Sequence variants of a minibinder against an ABM domain-containing protein

The starting design was a 72-residue minibinder that laid two helices against its target, an ABM domain-containing protein.

Target sequence: MKIITEIVEFNVEENLSKEEFIEIVNDLELKFHSIQSGFIDTELLYDEKSQKWIMIQHWESIEDLKSASSKMFKDSSTEKFRKALKNQTVKMNIIPQIKSWKL

Starting design: SNAEKKEMARKARKLIKELKGDYKDFKAEFEAFLKDQKKYGENDKSKIKEYQMFLVLAQSEIDGYKDALASL

Backbone model:
């Protein structure tokens, strides 16, 4: 089984505070990602130097990632998150995991 | 292993093809929506932004799969 790492970088609309965006992501994770087949976990990061948000997600398969991404745009539970993103700032990297250590 | 790399490449190519099809279908839906907006004198900026974001996300995902392929 090959875990897929999804890394998404983006900016958030200026009218949202970090705390407001974190609550939007919390809602997204609990209502959308938690019920997606093959979803493992999400890490949410903010890089102060670049002023970019980063989401790192792990999926059990690339098919599971694709299935969830297809639903992302049309599911009502993702609407706040989608509206929070600044257009044309999204960059996605999809990388099969080679190995992991959890010590 | 080389076998695992080949299988991942096959899956990525398949997903790129499917997502490109989805992109094309969604773009046609957006164009029909814009035609309808013009016909009724409407300009739903929130819905237009929503369509545009989907196209951005779909293209970003296609690029992600292509980059994954290139690194195998």
């Amino acid at each position: 089984m090959k875990i897929i790492t999804e890394i998404v970088e983006f900016n958030v609309e200026e009218n949202l505070s970090k705390e407001e965006f974190i609550e939007i992501v919390n809602d997204l994770e609990l209502k959308f990602h938690s019920i997606q087949s093959g979803f493992i976990d999400t890490e949410l990061l903010y890089d102060e130097k670049s002023q970019k948000w980063i989401m790192i997600q792990h999926w059990e398969s690339i098919e599971d990632l694709k299935s969830a991404s297809s639903k992302m745009f049309k599911d009502s539970s993702t609407e706040k998150f989608r509206k929070a993103l600044k257009n044309q700032t999204v960059k996605m990297n999809i990388i099969p995991q080679i190995k992991s250590w959890k010590l | 292993s080389n076998a695992e790399k080949k299988e991942m490449a096959r899956k990525a190519r398949k997903l790129i093809k499917e997502l490109k099809g989805d992109y094309k279908d969604f773009k046609a839906e957006f164009e029909a929506f814009l035609k309808d907006q013009k016909k009724y004198g409407e300009n739903d900026k929130s819905k237009i932004k929503e369509y545009q974001m989907f196209l951005v996300l779909a293209q970003s995902e296609i690029d992600g799969y292509k980059d994954a392929l290139a690194s195998l």

All structures, and the effect of every substitution, were computed rather than measured.

On the binder's first helix, Met8, Lys11 and Leu15 gathered around target Ile62, while Lys11 and Asp22 formed salt bridges with target Glu63 and Lys66, respectively. On its second helix, Met53 rested against target Leu85 and Asn87, Phe54 against target Phe73, Leu57 against target Val90, and Tyr65 against target Ile62, Leu65 and Ile94. Each step altered the working design, meaning the best binder so far.

Step 1 put glutamate in place of Lys11 and isoleucine in place of Met53, a pair predicted to be strongly affinity-reducing. No reliable pose emerged. Reversing the charge beside target Glu63 probably hurt, though its effect could not be separated from that of the branched isoleucine.

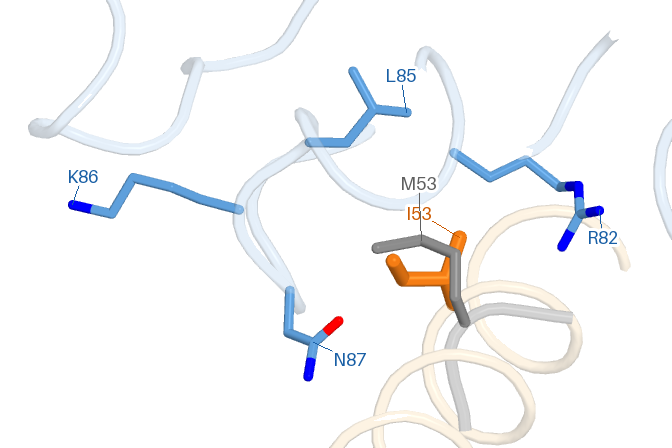
Isoleucine (orange) in place of Met53 (gray), with target Arg82, Leu85, Lys86 and Asn87 in blue. Throughout, dashed lines are the polar contacts of just the one model drawn; the text counts only contacts that most of the models share.

With phenylalanine in place of Glu50 and isoleucine in place of Ser60, predicted binding in step 2 came out far weaker. The binder could not be placed with confidence. Isoleucine lacks the hydroxyl through which Ser60 had hydrogen-bonded to the backbone of target Val90, one possible cost.

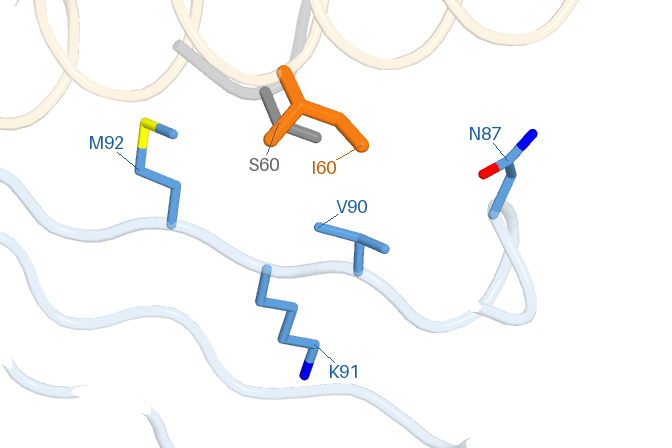
Isoleucine in place of Ser60, with target Asn87, Val90, Lys91 and Met92.

In step 3, the binder with asparagine in place of Lys11 was predicted to underperform the working design by a wide margin. Its pose was uncertain, but a short, neutral amide cannot replace the salt bridge to target Glu63, which suggested that this lysine was an anchor.

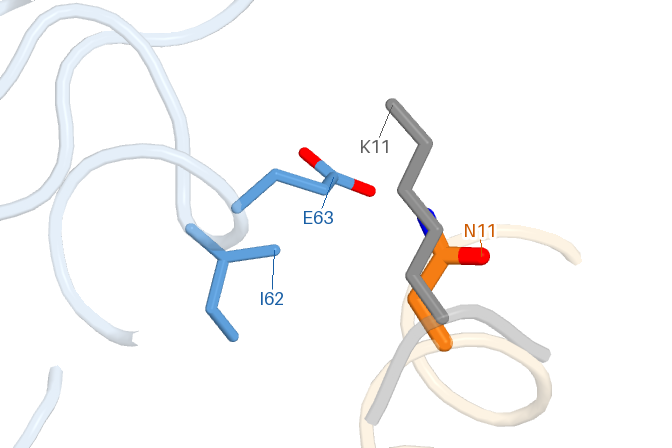
Asparagine in place of Lys11, with target Ile62 and Glu63.

Judged against the working design, tyrosine in place of Phe26 and glutamate in place of Met53 conferred diminished predicted binding in step 4. No dependable complex resulted. Phe26 had made no consistent contact, whereas Met53 had lain against nonpolar target Leu85, where a charge may be unwelcome. Neither substitution was tested alone.

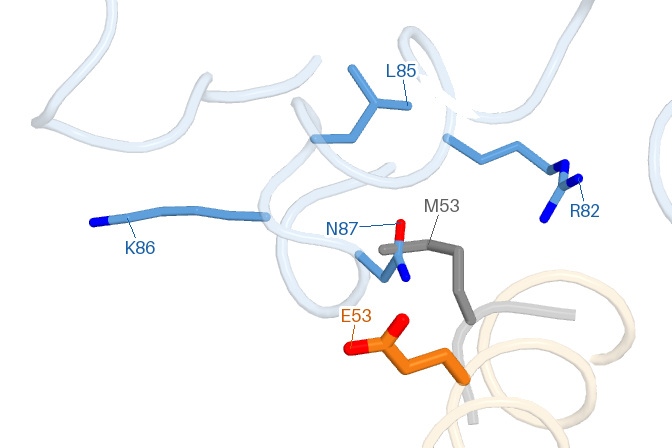
Glutamate in place of Met53, with target Arg82, Leu85, Lys86 and Asn87.

In step 5, alanine in place of Glu50 seemed to leave predicted affinity lower. Glu50 had only grazed target Arg82, and the variant had no trustworthy pose, so the contacts explained little. The starting sequence remained the working design.

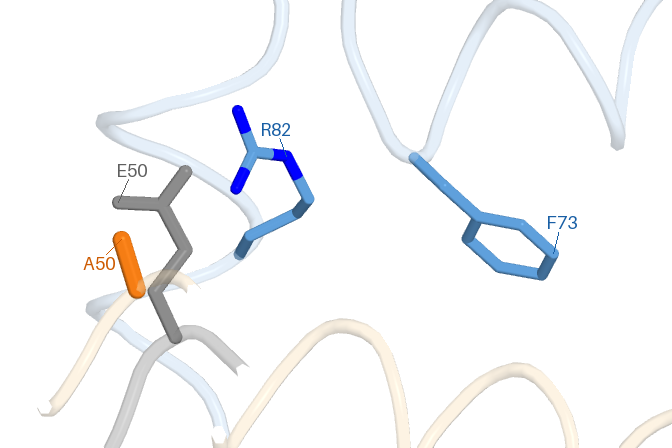
Alanine in place of Glu50, with target Phe73 and Arg82.

The step 6 variant, with glycine in place of Phe54 and leucine in place of Ala68, was predicted to bind far better. Ala68 had only skimmed target Ile94, whereas Leu68 reached target Pro96. Gly54 gave up most of the ring's contact with target Phe73. Elsewhere, binder Glu18 and Lys47 gained salt bridges to target Lys66 and Glu79, and Asp22 hydrogen-bonded to target Ser70, although Met8 left target Ile4. Removing bulk may have let the helices settle while leucine extended the nonpolar contact, but their shares were unknown. Both substitutions were carried forward.

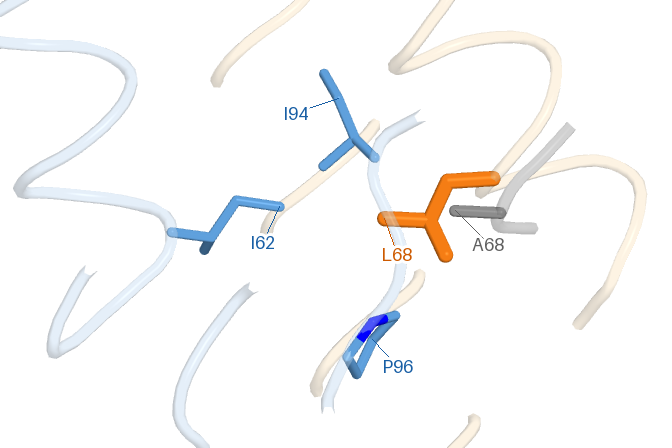
Leucine in place of Ala68, with target Ile62, Ile94 and Pro96.

Step 7, glutamate in place of Lys47, was computed to be affinity-reducing. The salt bridge to target Glu79 disappeared, as did polar links to target Lys66, Ser70 and Lys83. An acid facing another acid plausibly loosened the wider fit, and Lys47 stayed.

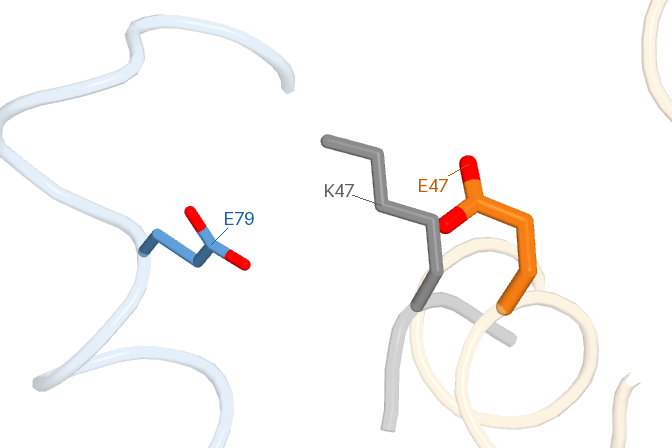
Glutamate in place of Lys47, with target Glu79.

With glutamate in place of Asp22, modelled binding in step 8 came out stronger. Both acids formed a salt bridge with target Lys66 and a hydrogen bond with target Ser70. The longer side chain may simply have reached these partners more comfortably. Glu22 entered the working design.

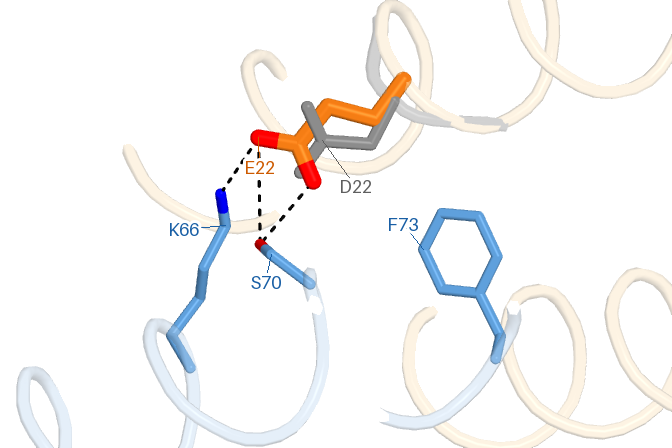
Glutamate in place of Asp22, with target Lys66, Ser70 and Phe73.

In step 9, the binder with asparagine in place of Lys11 and aspartate in place of Gly54 fell far below the working design in predicted binding. Asn11 still touched target Ile62 but lost target Glu63. Asp54 gained a salt bridge to target Arg82, yet binder Phe26 came away from target Phe73 and Lys74. The result echoed step 3, and refilling position 54 may have added to the cost.

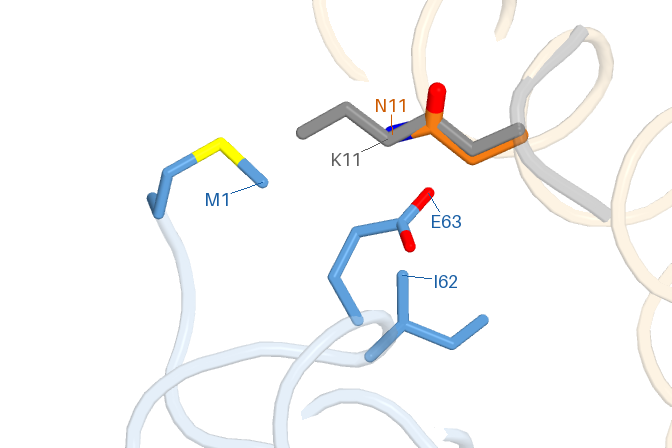
Asparagine in place of Lys11, with target Met1, Ile62 and Glu63.

Judged against the working design, phenylalanine in place of Tyr65 made little difference to predicted binding in step 10. The ring stayed on target Ile62, Lys66 and Ile94 and added target Leu65, so the hydroxyl appeared dispensable in this largely nonpolar patch. The substitution was not adopted here.

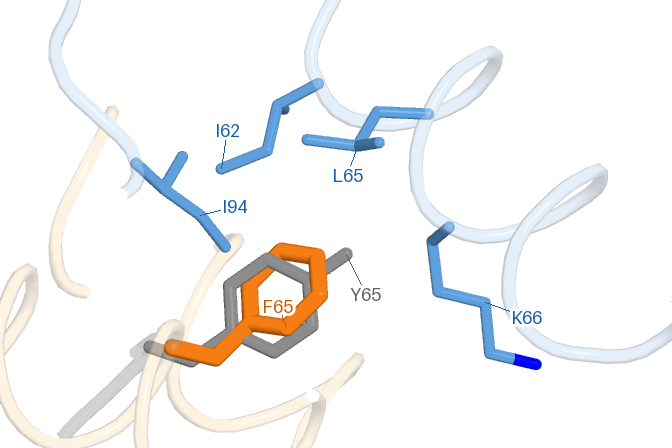
Phenylalanine in place of Tyr65, with target Ile62, Leu65, Lys66 and Ile94.

In step 11, isoleucine in place of Leu15 appeared to leave computed affinity about where it was. Either isomer covered target Ile62 and Lys66, suggesting some tolerance of shape in this aliphatic contact. Leu15 was retained.

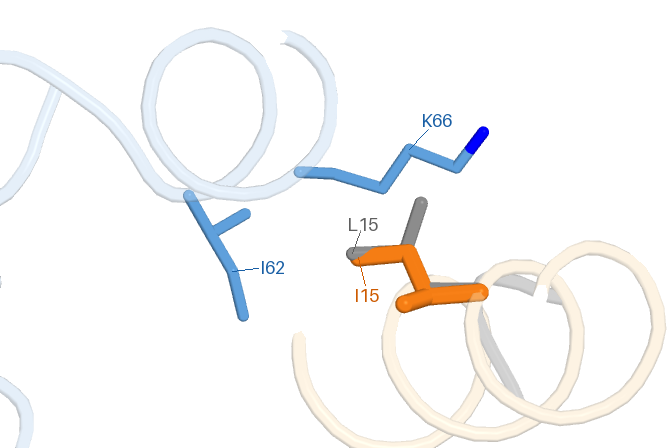
Isoleucine in place of Leu15, with target Ile62 and Lys66.

The step 12 variant, with tyrosine in place of Glu50, was expected to bind worse. In the working design, Glu50 now paired with target Lys83 while sitting close to the like charge of target Glu79. Tyrosine removed both charge interactions and hydrogen-bonded to the backbone of target Lys74, but binder Lys47 and Asp67 lost their salt bridges to target Glu79 and Lys91. The ring may have been too bulky for this site.

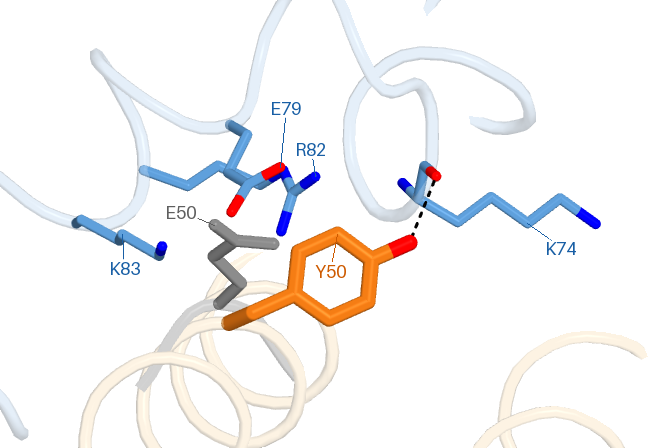
Tyrosine in place of Glu50, with target Lys74, Glu79, Arg82 and Lys83.

Step 13 combined alanine in place of Glu50 with phenylalanine in place of Tyr65 and was predicted to be affinity-enhancing. Ala50 gave up the salt bridge but still nestled against target Glu79 and Lys83, keeping the backbone hydrogen bond to target Arg82. Phe65 again added target Leu65. Since Phe65 alone had been neutral, the gain pointed to alanine, alone or in concert with it, perhaps through relieving repulsion from target Glu79 without adding bulk. That close approach was absent from the starting design, which could explain the opposite result in step 5. Both substitutions were carried forward.

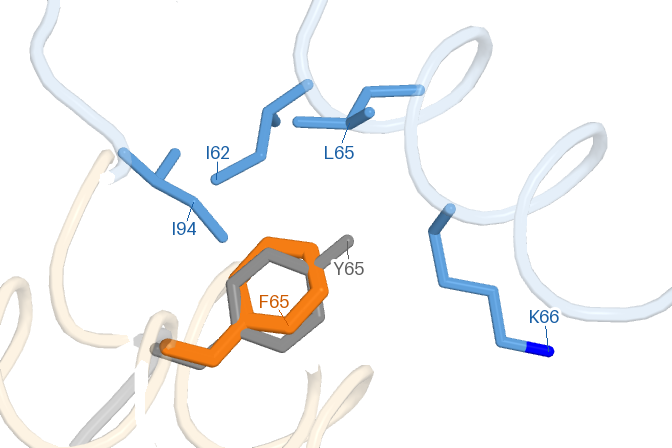
Phenylalanine in place of Tyr65, among target Ile62, Leu65, Lys66 and Ile94.

With arginine in place of Glu22 and glycine in place of Tyr51, predicted binding in step 14 came out far weaker. Arg22 still reached target Ser70 but could not pair with the positive target Lys66. Position 51 only brushed target Arg82 before and after, although glycine there might have destabilized the helix. Either substitution could have contributed.

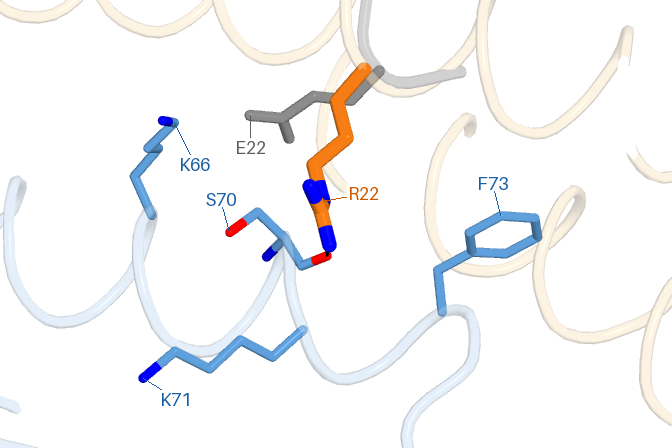
Arginine in place of Glu22, with target Lys66, Ser70, Lys71 and Phe73.

In step 15, the binder with glutamate in place of Phe26 and isoleucine in place of Gly64 was predicted to underperform the working design severely. Glu26 remained against target Phe73 and Lys74, but without an aromatic face. Ile64 pressed onto target Met92, Asn93 and Ile94, while binder Met53, Val56 and Glu61 lost packing with target Asn87, Val90 and Met92. Bulk at position 64 may have propped the second helix away.

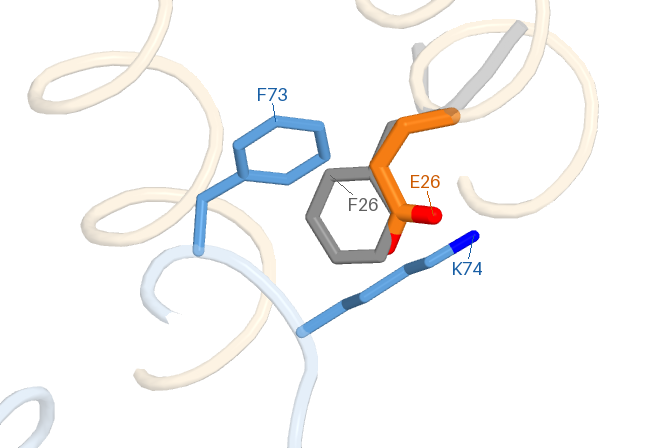
Glutamate in place of Phe26, with target Phe73 and Lys74.

Judged against the working design, tyrosine in place of Lys11 and leucine in place of Gly64 greatly diminished modelled binding in step 16. Tyr11 preserved the packing against target Ile62 and Glu63 but not the salt bridge. Leu64 met target Met92, Asn93 and Ile94, and binder Val56 again left target Val90. Binder Met8 and Leu15 also lost target Ile62, suggesting that both helices were disturbed.

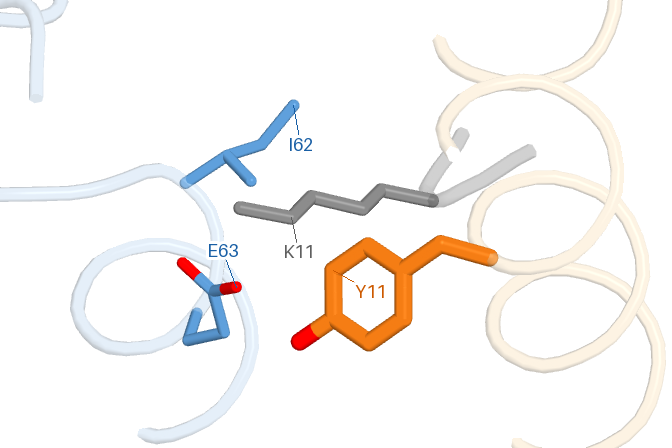
Tyrosine in place of Lys11, with target Ile62 and Glu63.

In step 17, aspartate in place of Glu18 and asparagine in place of Ser60 seemed to leave predicted affinity roughly unchanged. The shorter acid lost its salt bridge to target Lys66, while Asn60 kept target Met92 and added target Val90. The effects may have been small or may have cancelled, and neither substitution was kept.

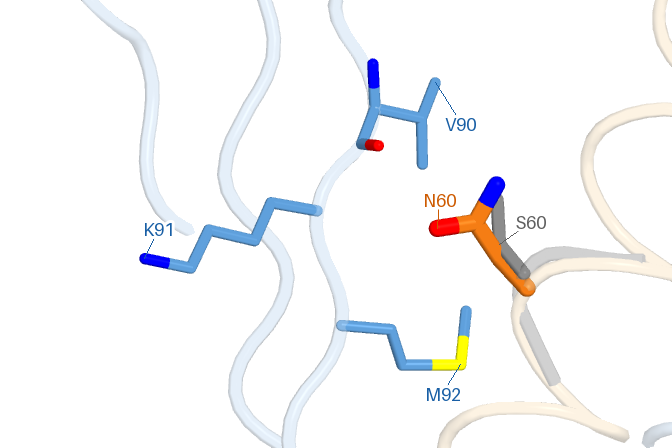
Asparagine in place of Ser60, with target Val90, Lys91 and Met92.

The step 18 variant, with phenylalanine in place of Glu18, was predicted to bind worse. The ring lay on target Lys66 and Ser70, and binder Glu22 turned from those residues to target Lys74. Target Lys66 thus lost its acidic partners, a cost that the new packing apparently did not repay.

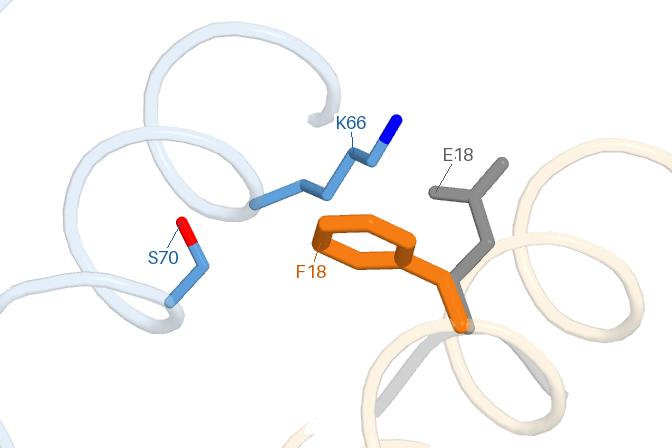
Phenylalanine in place of Glu18, with target Lys66 and Ser70.

Step 19, arginine in place of both Glu61 and Gly64, was computed to be affinity-reducing. Arg61 turned a like-charge encounter with target Glu6 into a salt bridge and kept the hydrogen bond to target Ser69. However, Arg64 lay across target Met92, Asn93 and Ile94, and binder Met53 and Val56 lost target Asn87 and Val90. Crowding at position 64 may have masked any benefit of the new charge pair. The working design was unchanged.

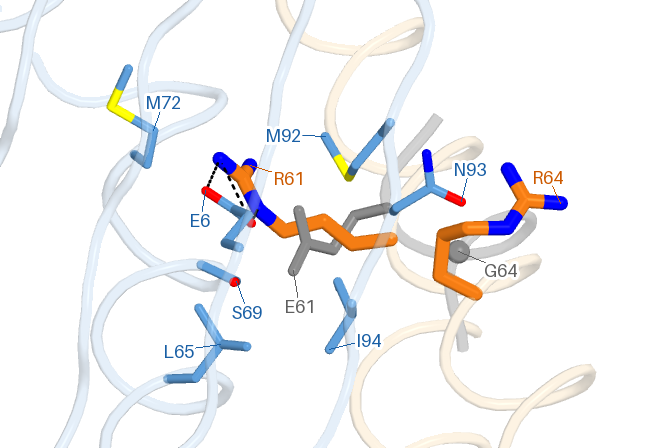
Arginine in place of Glu61 and Gly64, with target Glu6, Ser69, Met92, Asn93 and Ile94.

The best design overall came from step 13 and was predicted to bind far better than the start. It carried glutamate in place of Asp22, alanine in place of Glu50, glycine in place of Phe54, phenylalanine in place of Tyr65 and leucine in place of Ala68.

Final design: SNAEKKEMARKARKLIKELKGEYKDFKAEFEAFLKDQKKYGENDKSKIKAYQMGLVLAQSEIDGFKDLLASL

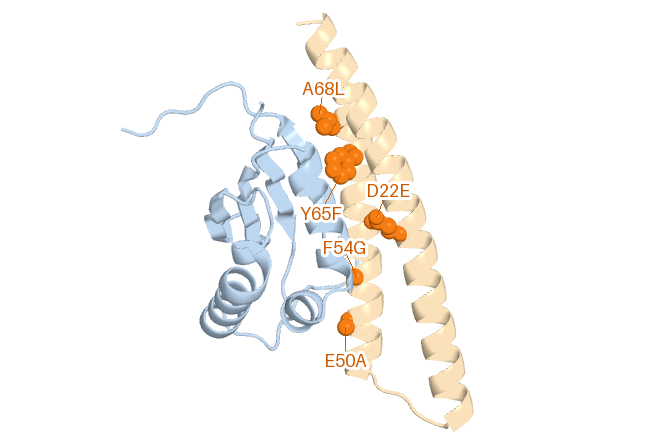
The final complex, with the target in pale blue, the binder in pale orange and side chains that differ from the start as orange spheres.

On the binder's first helix, the predictions favored complementary charges around a nonpolar contact. That meant lysine at 11 for target Glu63, leucine or isoleucine at 15 over target Ile62, and acids at 18 and 22 near target Lys66, with glutamate preferred to aspartate at 22. Binder Phe26 covered target Phe73, though it was never varied alone.

On the second helix, they favored nonpolar side chains interspersed with small ones. Binder Met53, Val56 and Leu57 covered the target loop around Leu85 and Val90, either phenylalanine or tyrosine at 65 suited target Ile62 and Ile94, and Leu68 against target Pro96 was favored together with Gly54. Alanine suited position 50 only in the later design, where that position lay beside target Glu79.

The predictions argued against removing Lys11, placing an acid at binder position 47, or putting aromatic rings at 18 or 50. A positive charge at 22 and bulk in place of Gly64 also looked unfavorable, although both were seen only alongside other substitutions. Added contacts at one position often failed to help when salt bridges or packing were lost elsewhere.